# Designing a minibinder for pyridoxamine 5'-phosphate oxidase

The target is pyridoxamine 5'-phosphate oxidase from Eubacteriales.

Target sequence: MSVILSEEIRRALADPGTVRAVSTVGKDGDPHIAFKQSLRLRRDGNLEYDEGIETSQTNKNLVYSIWFGKTVSISLFTPDRRSYNIVGRPLRVLIAGREFRTHYTAAREERGDIDLAAVWVIEPVATCEQSFDKRRVEEEAAHPLLQHLDRLTVTGQ

Starting binder: MRLGELLWEVPEEKPDRRFKAARKVLRRFKDDEVKSPAFFEAFALSLRQGLAEDSEDDYRRFREVLFKAEEGPSFEERVDMIEEFLDELASS

A model of the two together, with the target as the first chain:
């Protein structure tokens, strides 16, 4: 079931300074992570990114994920240290057709004599706030009686 | 064998067995067992990746076939175009 990305995540995706990583798992079960800085929000609410390397491990693992119904993990880290995780389901891989041709032309106009192997479309299915400052505040609000170590060592009181 | 397992074997097969494996997948698309654009796209990409490792010429020809197929053809016509390409490779 898809989810609607929060305004904060949408702003993170719109910020060109945001680091964007995609973690995938293939047949061997080993996690693989790669930075996919073209990751962006589509008008339909799904995510997409430009795959420039035909034989990349990410490309292969995403094919596996479509075939076997696996999800992938996306991490966003902004310049002001906000962090979000998005669990995604690969939906489509564009390798030909009108939409792909539009992306291909745009990529060459922006970056010159390069190839575009595929455009991956990924459905967001869950999100998680991971920013430490925000998570710290939420932890203390939800669990006000959890003890810091230095409070556990307060004796003679 | 589940379709995902068959699709996974295609890119890793040796060239002669790759075409046989690919035809098994194409039969499932032709016989309407699977009507999934996602699976078809993933299959086509996987076959292309296998060709990229073996023959630059076959890779380019296959990529051109897919590129042409996006202008107007139905799903069934796209499947047929790939089958014709595989037939040409097997007979050459």
């Amino acid at each position: 079931m898809s989810v609607i990305l929060s305004e904060e995540i949408r702003r993170a995706l719109a910020d060109p300074g945001t680091v964007r990583a995609v973690s995938t798992v293939g047949k061997d079960g080993d996690p693989h992570i790669a930075f996919k800085q073209s990751l962006r929000l589509r008008r339909d609410g799904n995510l997409e990114y430009d795959e420039g390397i035909e034989t990349s491990q990410t490309n292969k693992n995403l094919v596996y994920s479509i075939w076997f119904g696996k999800t992938v993990s996306i991490s966003l880290f902004t310049p002001d240290r906000r962090s979000y995780n998005i669990v995604g389901r690969p939906l489509r891989v564009l390798i030909a057709g009108r939409e792909f041709r539009t992306h291909y032309t745009a990529a060459r106009e922006e970056r010159g004599d390069i190839d575009l192997a595929a455009v991956w479309v990924i459905e967001p299915v869950a999100t998680c706030e991971q920013s430490f400052d925000k998570r710290r505040v939420e932890e203390e609000a939800a669990h006000p009686l959890l003890q810091h170590l230095d409070r556990l060592t307060v004796t003679g009181q | 064998m589940r379709l995902g397992e068959l699709l996974w074997e295609v890119p890793e097969e040796k060239p002669d067995r790759r075409f046989k494996a690919a035809r098994k997948v194409l039969r499932r698309f032709k016989d309407d067992e699977v009507k999934s654009p996602a699976f078809f796209e993933a299959f086509a990409l996987s076959l292309r990746q296998g060709l990229a490792e073996d023959s630059e010429d076959d890779y380019r020809r296959f990529r051109e076939v897919l590129f042409k197929a996006e202008e107007g053809p139905s799903f069934e016509e796209r499947v047929d175009m790939i089958e014709e390409f595989l037939d040409e490779l097997a007979s050459s």

Every structure and effect on binding described here comes from computation, not experiment.

## 1. F39A and F67D

Binder Phe39 packs against target Ile66 and Trp67, and binder Phe67 against target Phe100. In predicted binding, this variant roughly matches the starting sequence, which remains the working design. Ala39 only grazes target Trp67, and Asp67 grazes Ile95, Ala96 and Arg101. Neither ring seems essential, perhaps because binder Leu3 and Phe43 now lean on Trp67.

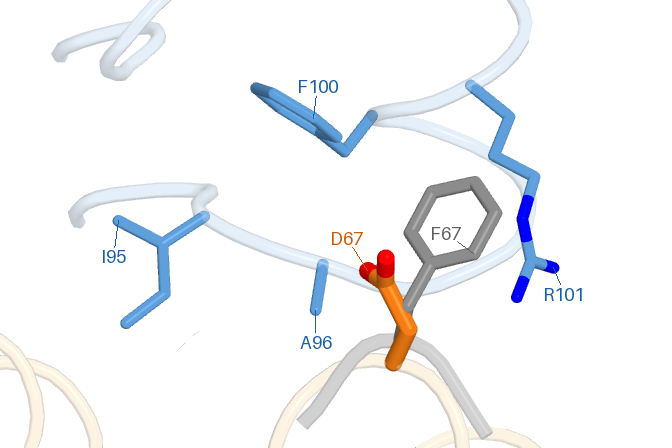
F67D near target Ile95, Ala96, Phe100 and Arg101, with the old side chain gray, the new one orange and target residues blue. The close-ups each come from a single predicted structure, whose polar contacts are dashed; the text goes by what most predictions agree on, which may be fewer bonds.

## 2. W8F and A42Y

Consider W8F with A42Y. Binder Trp8 lies against target Lys27, Tyr64, Trp67 and Phe68, and binder Ala42 against Val63 and Trp67. The pair hurts predicted binding. Phe8 keeps the aromatic partners, while Tyr42 trades Val63 for Ile66, which binder Ala38 and Phe39 release. Tyrosine may crowd a site suited to alanine, though the smaller ring at 8 could also contribute.

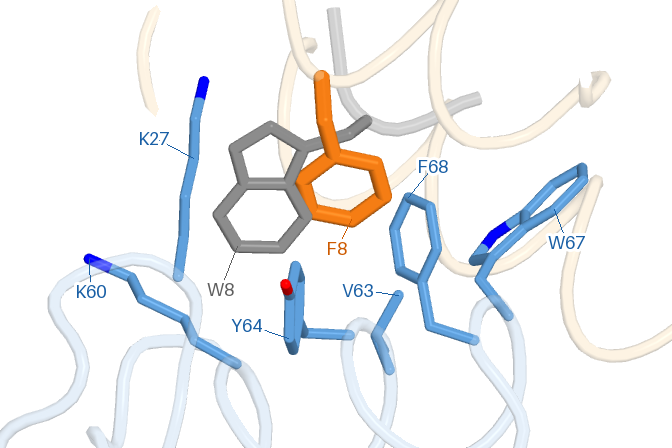
W8F beside target Lys27, Tyr64, Trp67 and Phe68.

## 3. E41T and A44P

Binder Glu41 forms a salt bridge with target Arg92 and a hydrogen bond to the Val93 backbone; binder Ala44 brushes Ile95. With E41T and A44P in place, predicted binding falls sharply. Thr41 merely packs on Arg92, and Pro44 still brushes Ile95. Proline lacks the amide hydrogen that a helix needs, so it may distort the binder's third helix, which supplies much of the interface.

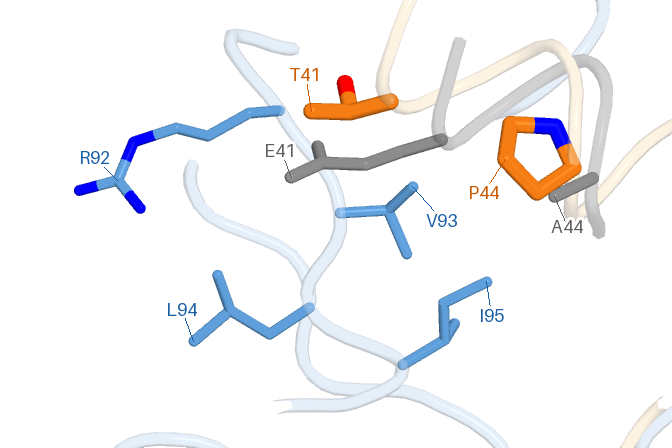
E41T and A44P near target Arg92, Val93 and Ile95.

## 4. E41D and E71D

This variant shortens binder Glu41, the partner of target Arg92 and Val93, and binder Glu71, which skims Arg98. Swapping in the aspartates is predicted to leave an about equally good binder, and they are not kept. Asp71 still skims Arg98, but Asp41 loses both the salt bridge and the hydrogen bond. Those bonds appear dispensable, which strengthens the suspicion of proline in variant 3.

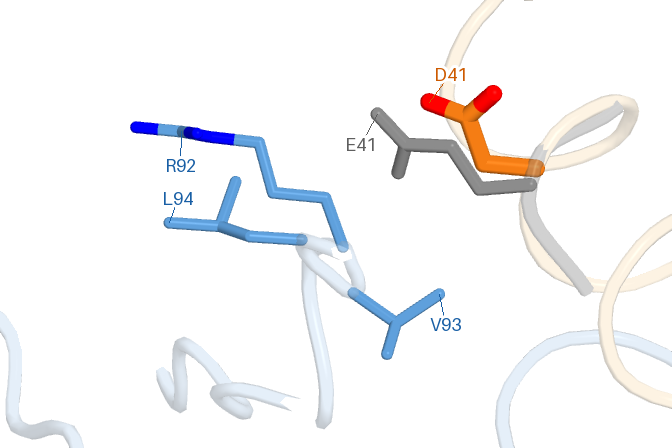
E41D beside target Arg92, Val93 and Leu94.

## 5. A38D and F43V

Binder Ala38 rests on target Ile66, and binder Phe43 lightly touches Trp67. The variant underperforms the working design by a wide predicted margin. Asp38 shifts to target Arg92, which binder Glu41 releases, and Val43 packs on Trp67 while binder Trp8 loses it. A charge may be unwelcome beside nonpolar Ile66, and valine's poor helix propensity may add to the cost.

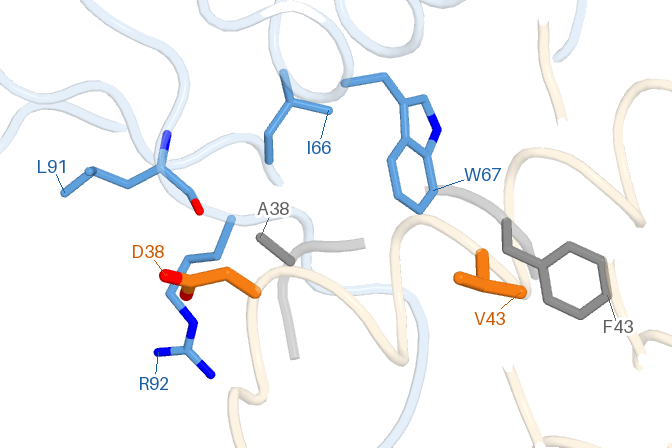
A38D and F43V among target Ile66, Trp67, Leu91 and Arg92.

## 6. F39A, L66A and E70A

Take F39A, L66A and E70A together. Binder Phe39 covers target Ile66 and Trp67, binder Leu66 grazes Ile95 and Ala96, and binder Glu70 has no steady partner. The set hurts predicted binding. Ala70 gains target Ala96, but Ala39 and Ala66 hardly reach the target, and binder Trp8 loses Trp67 and Phe68. Since variant 1 tolerates F39A, the other mutations are likelier causes, perhaps by loosening the binder's own packing.

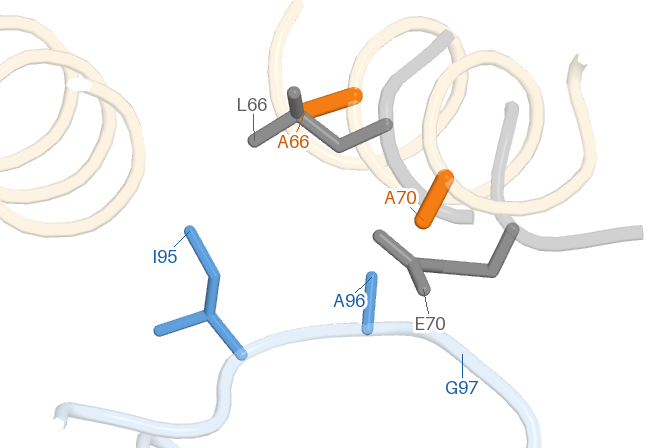
E70A and L66A near target Ile95, Ala96 and Gly97.

## 7. L45R and L66I

Binder Leu45 sits against target Val63 and Ile95, while binder Leu66 only brushes Ile95 and Ala96. With L45R and L66I in place, predicted binding falls steeply. No reliable complex emerges, so new contacts cannot be read. The likeliest cause is arginine's charge entering a hydrophobic site, although L66I is not tested alone.

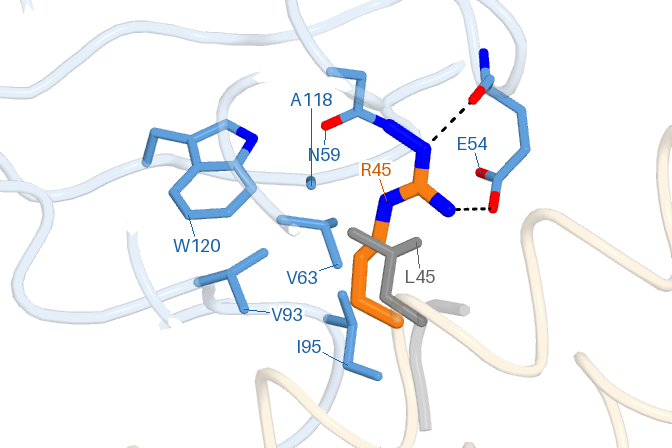
L45R among target Val63, Val93, Ile95 and Trp120.

## 8. L7I, E41K and R63K

Binder Leu7 packs on target Trp67, and binder Glu41 pairs with Arg92. Binder Arg63 forms a salt bridge with Asp115 and a hydrogen bond to the Leu116 backbone. Swapping in these mutations is expected to leave a weaker binder. Ile7 keeps its contact, but Lys41 loses Arg92 and may be repelled by it. Lys63 retains the salt bridge without the hydrogen bond, plausibly because it lacks arginine's broad, multi-donor tip.

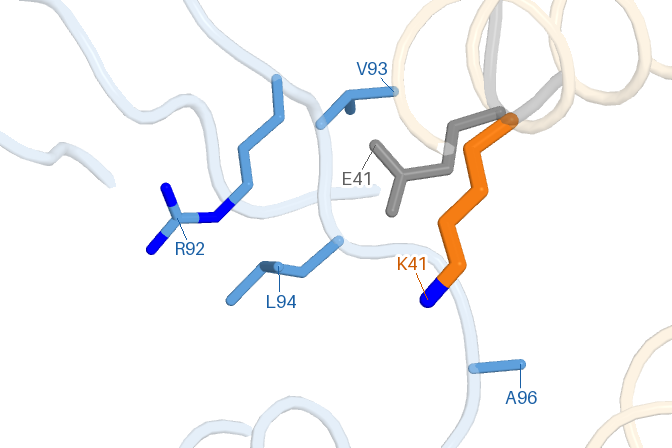
E41K beside target Arg92 and Val93.

## 9. Q49L, A52E and Y59F

All these binder positions face target Glu54: Gln49 hydrogen-bonds to its backbone, Ala52 grazes it, and Tyr59 packs and hydrogen-bonds with it. The variant ranks far below the working design in the predictions, and its placement on the target is uncertain. Removing hydrogen-bond donors while adding a nearby negative charge probably leaves Glu54 poorly accommodated.

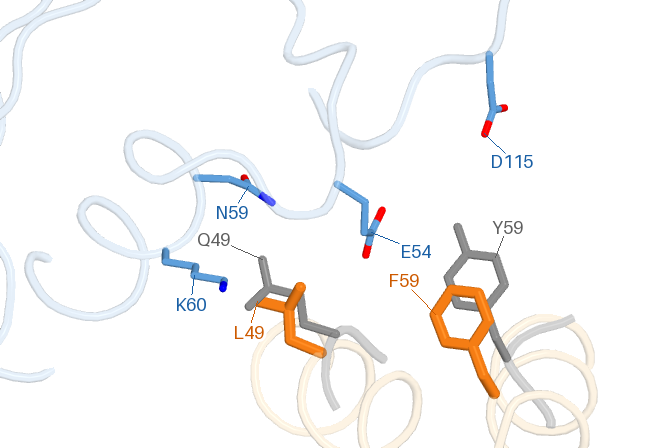
Q49L and Y59F near target Glu54, Asn59, Lys60 and Asp115.

## 10. P37I, E41I and A42W

Now consider P37I, E41I and A42W. Binder Pro37 skims target Arg92, binder Glu41 bonds to Arg92 and Val93, and binder Ala42 nestles against Val63 and Trp67. The combination badly hurts predicted binding, leaving no trustworthy pose. As with tyrosine in variant 2, a large ring at 42 may hold the helix away from the target.

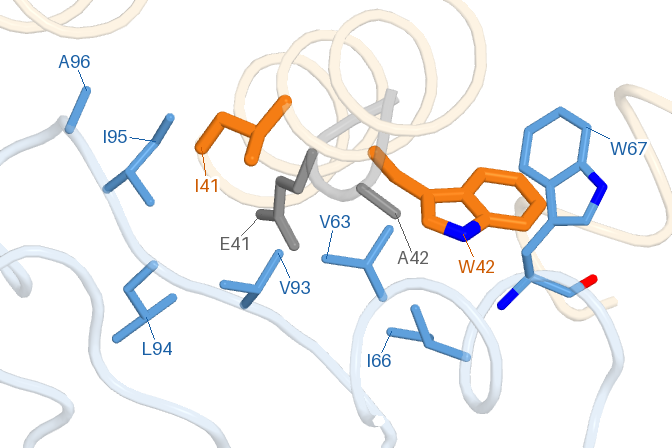
E41I and A42W among target Val63, Ile66, Trp67, Val93 and Ile95.

## 11. A38E and Y59N

Binder Ala38 touches target Ile66, and binder Tyr59 both packs and hydrogen-bonds with Glu54. With A38E and Y59N in place, predicted binding falls. Asn59 keeps the hydrogen bond but not the packing. Glu38 moves to target Leu91 and Arg92, echoing Asp38, while binder Trp8 and Ala42 lose Trp67. An acid at 38 may draw the binder off the aromatic patch.

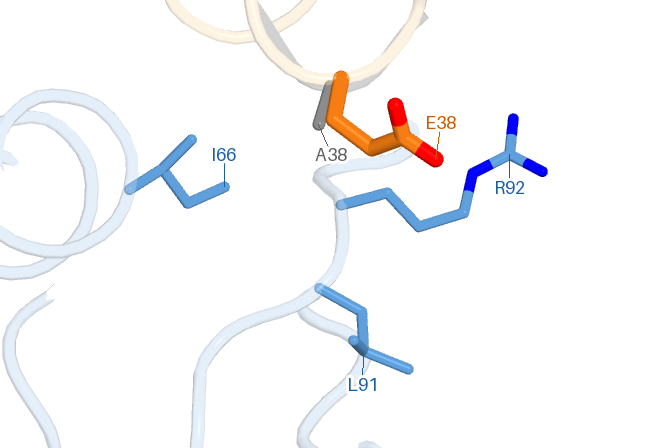
A38E near target Ile66, Leu91 and Arg92.

## 12. R63Y and F67W

Binder Arg63 bonds to target Asp115 and Leu116, and binder Phe67 packs on Phe100. Swapping in R63Y and F67W is predicted to leave a much weaker binder. The new tryptophan contacts target Phe100 and Arg101, but Tyr63 only grazes Phe100 and Tyr104. Losing both of arginine's polar bonds is a likely cost, consistent with the milder decline in the variant carrying Lys63.

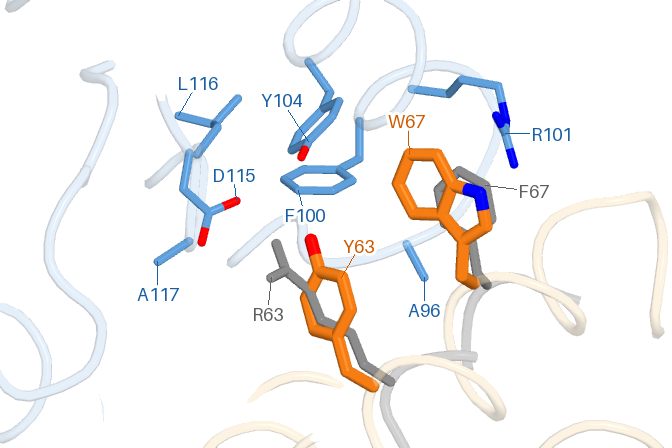
F67W and R63Y near target Phe100, Arg101, Tyr104, Asp115 and Leu116.

## 13. G4K and E71V

Binder Gly4 lightly touches target Trp67 and Phe68, and binder Glu71 skims Arg98. This variant is predicted to underperform the working design. Lys4 packs on both rings, Val71 has no steady partner, and binder Phe39 loses Ile66. These small shifts do not clearly explain the decline.

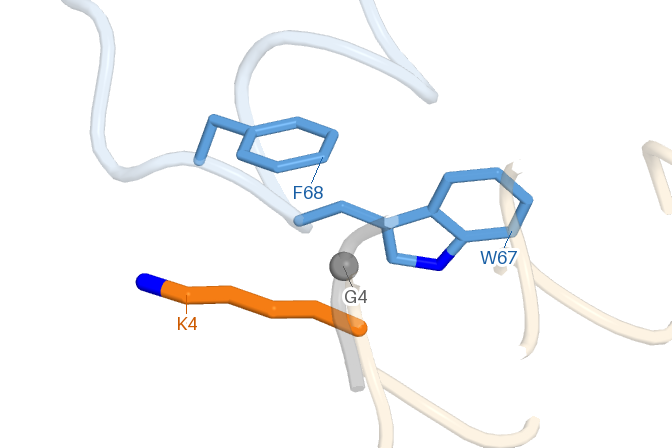
G4K beside target Trp67 and Phe68.

## 14. W8Y, Q49I and F67D

Take W8Y, Q49I and F67D together. Binder Trp8 contacts target Lys27, Tyr64, Trp67 and Phe68, binder Gln49 bonds to the Glu54 backbone, and binder Phe67 rests on Phe100. The set helps predicted binding and becomes the working design.

Tyr8 gives up target Trp67 but hydrogen-bonds to Lys27 and the Tyr64 backbone. Ile49 spreads across Glu54, Thr55, Asn59 and Lys60, and Asp67 forms a salt bridge with Arg101. Broader packing and charge pairing may both help, but no mutation is isolated, and F67D brings no net gain in variant 1. The nonpolar Ile49 also suggests that variant 9 suffers more from its other mutations than from Leu49.

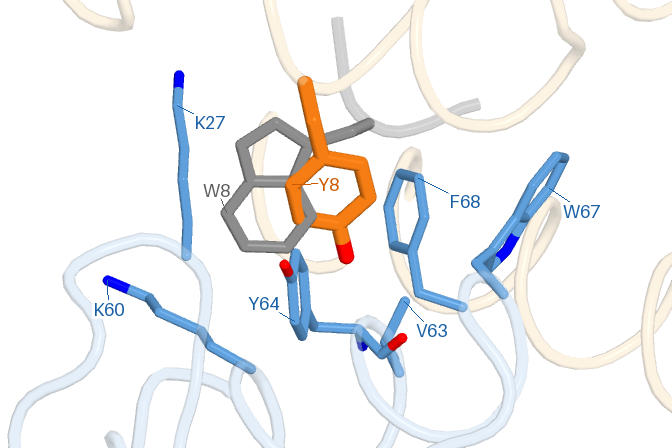
W8Y beside target Lys27, Tyr64, Trp67 and Phe68.

## 15. P11S and A44F

Binder Pro11 has no steady target contact, and binder Ala44 brushes Ile95. With P11S and A44F in place, predicted binding rises, and both join the working design. Ser11 packs on target Trp67, binder Tyr8 and Ser46 regain it, and the backbone of binder Phe39 hydrogen-bonds to it. Removing proline may let the first helix settle around this ring. Phe44 still only brushes Ile95, so any contribution from it is probably indirect.

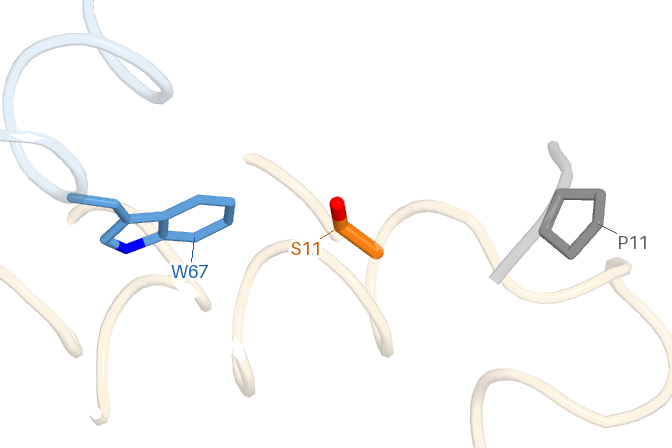
P11S beside target Trp67, with the old binder laid onto the new pose.

## 16. E5W, S46V and I49E

Binder Glu5 packs on target Phe68, binder Ser46 on Trp67, and binder Ile49 on Glu54, Thr55, Asn59 and Lys60. Swapping in these mutations is expected to leave a far weaker binder, and no dependable pose results. Glu49 may be repelled by target Glu54, as is possible for Glu52 in variant 9, though added bulk at 5 or 46 could also interfere.

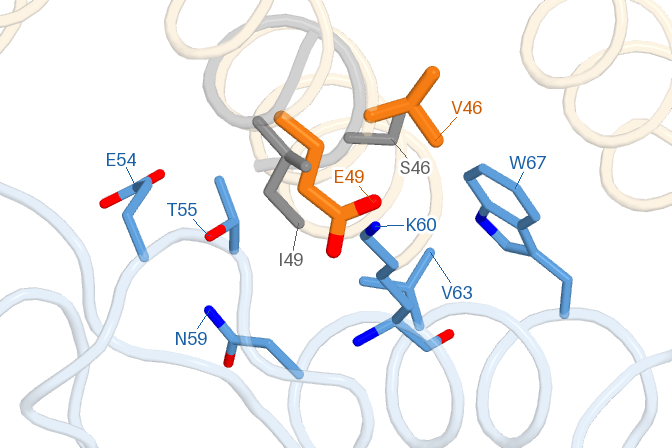
I49E and S46V near target Glu54, Lys60, Val63 and Trp67, with the variant laid onto the earlier design's pose.

## 17. E5K, F43L and S46A

Binder Glu5 lies against target Phe68, and binder Phe43 and Ser46 against Trp67. This variant trails the working design in predicted binding and is not kept. Leu43 and Ala46 still touch target Trp67, but binder Tyr8 and Ser11 lose it, and Lys5 has no steady partner. The first helix seems to have loosened its hold on the aromatic patch.

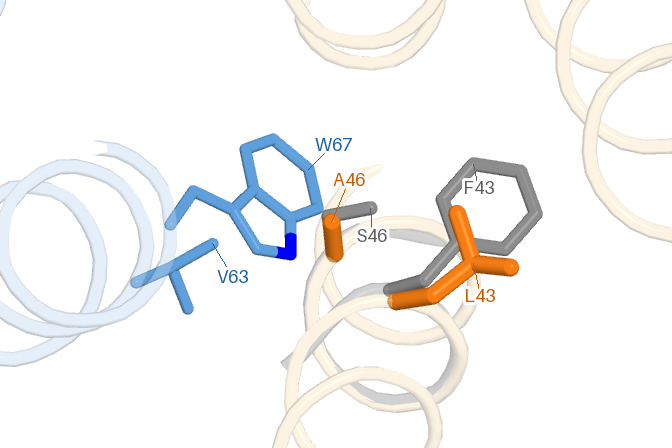
S46A and F43L beside target Val63 and Trp67.

## What the target asks of a binder

The best design is variant 15, which carries W8Y, P11S, A44F, Q49I and F67D. Its interface is confidently modelled, and its predicted binding is far better than that of the starting binder.

Final sequence: MRLGELLYEVSEEKPDRRFKAARKVLRRFKDDEVKSPAFFEAFFLSLRIGLAEDSEDDYRRFREVLDKAEEGPSFEERVDMIEEFLDELASS

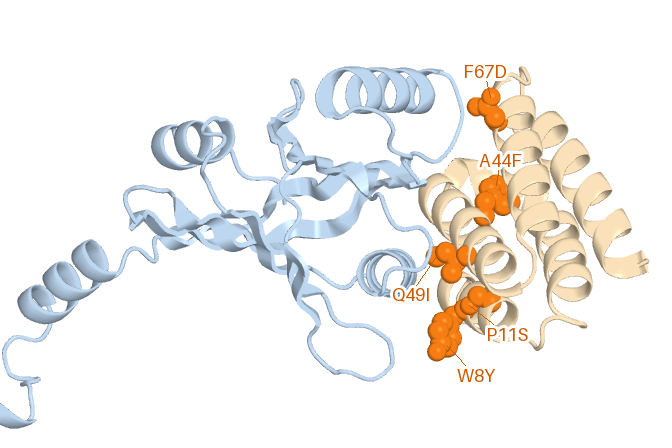
The final complex, with the target pale blue, the binder pale orange and side chains that differ from the start as orange spheres.

The predictions favor enclosing target Trp67 and its neighbors with binder Leu7, Tyr8, Ser11, Phe39, Phe43 and Ser46. They favor small residues at binder positions 38 and 42, leucine at 45 against target Val63, Val93, Ile95 and Trp120, and isoleucine at 49 across Glu54 through Lys60.

Around this packing, the favored polar pairs are binder Arg48 and Tyr59 with target Glu54, binder Glu53 with Lys60, binder Arg63 with Asp115 and Leu116, and binder Asp67 with Arg101. Binder Glu41's salt bridge to Arg92 appears optional.

The predictions disfavor acids at binder positions 38, 49 and 52, positive charge at 41 or 45, large rings at 42, proline at 44 and replacement of Arg63. Because every variant combines mutations, each of these preferences remains an inference.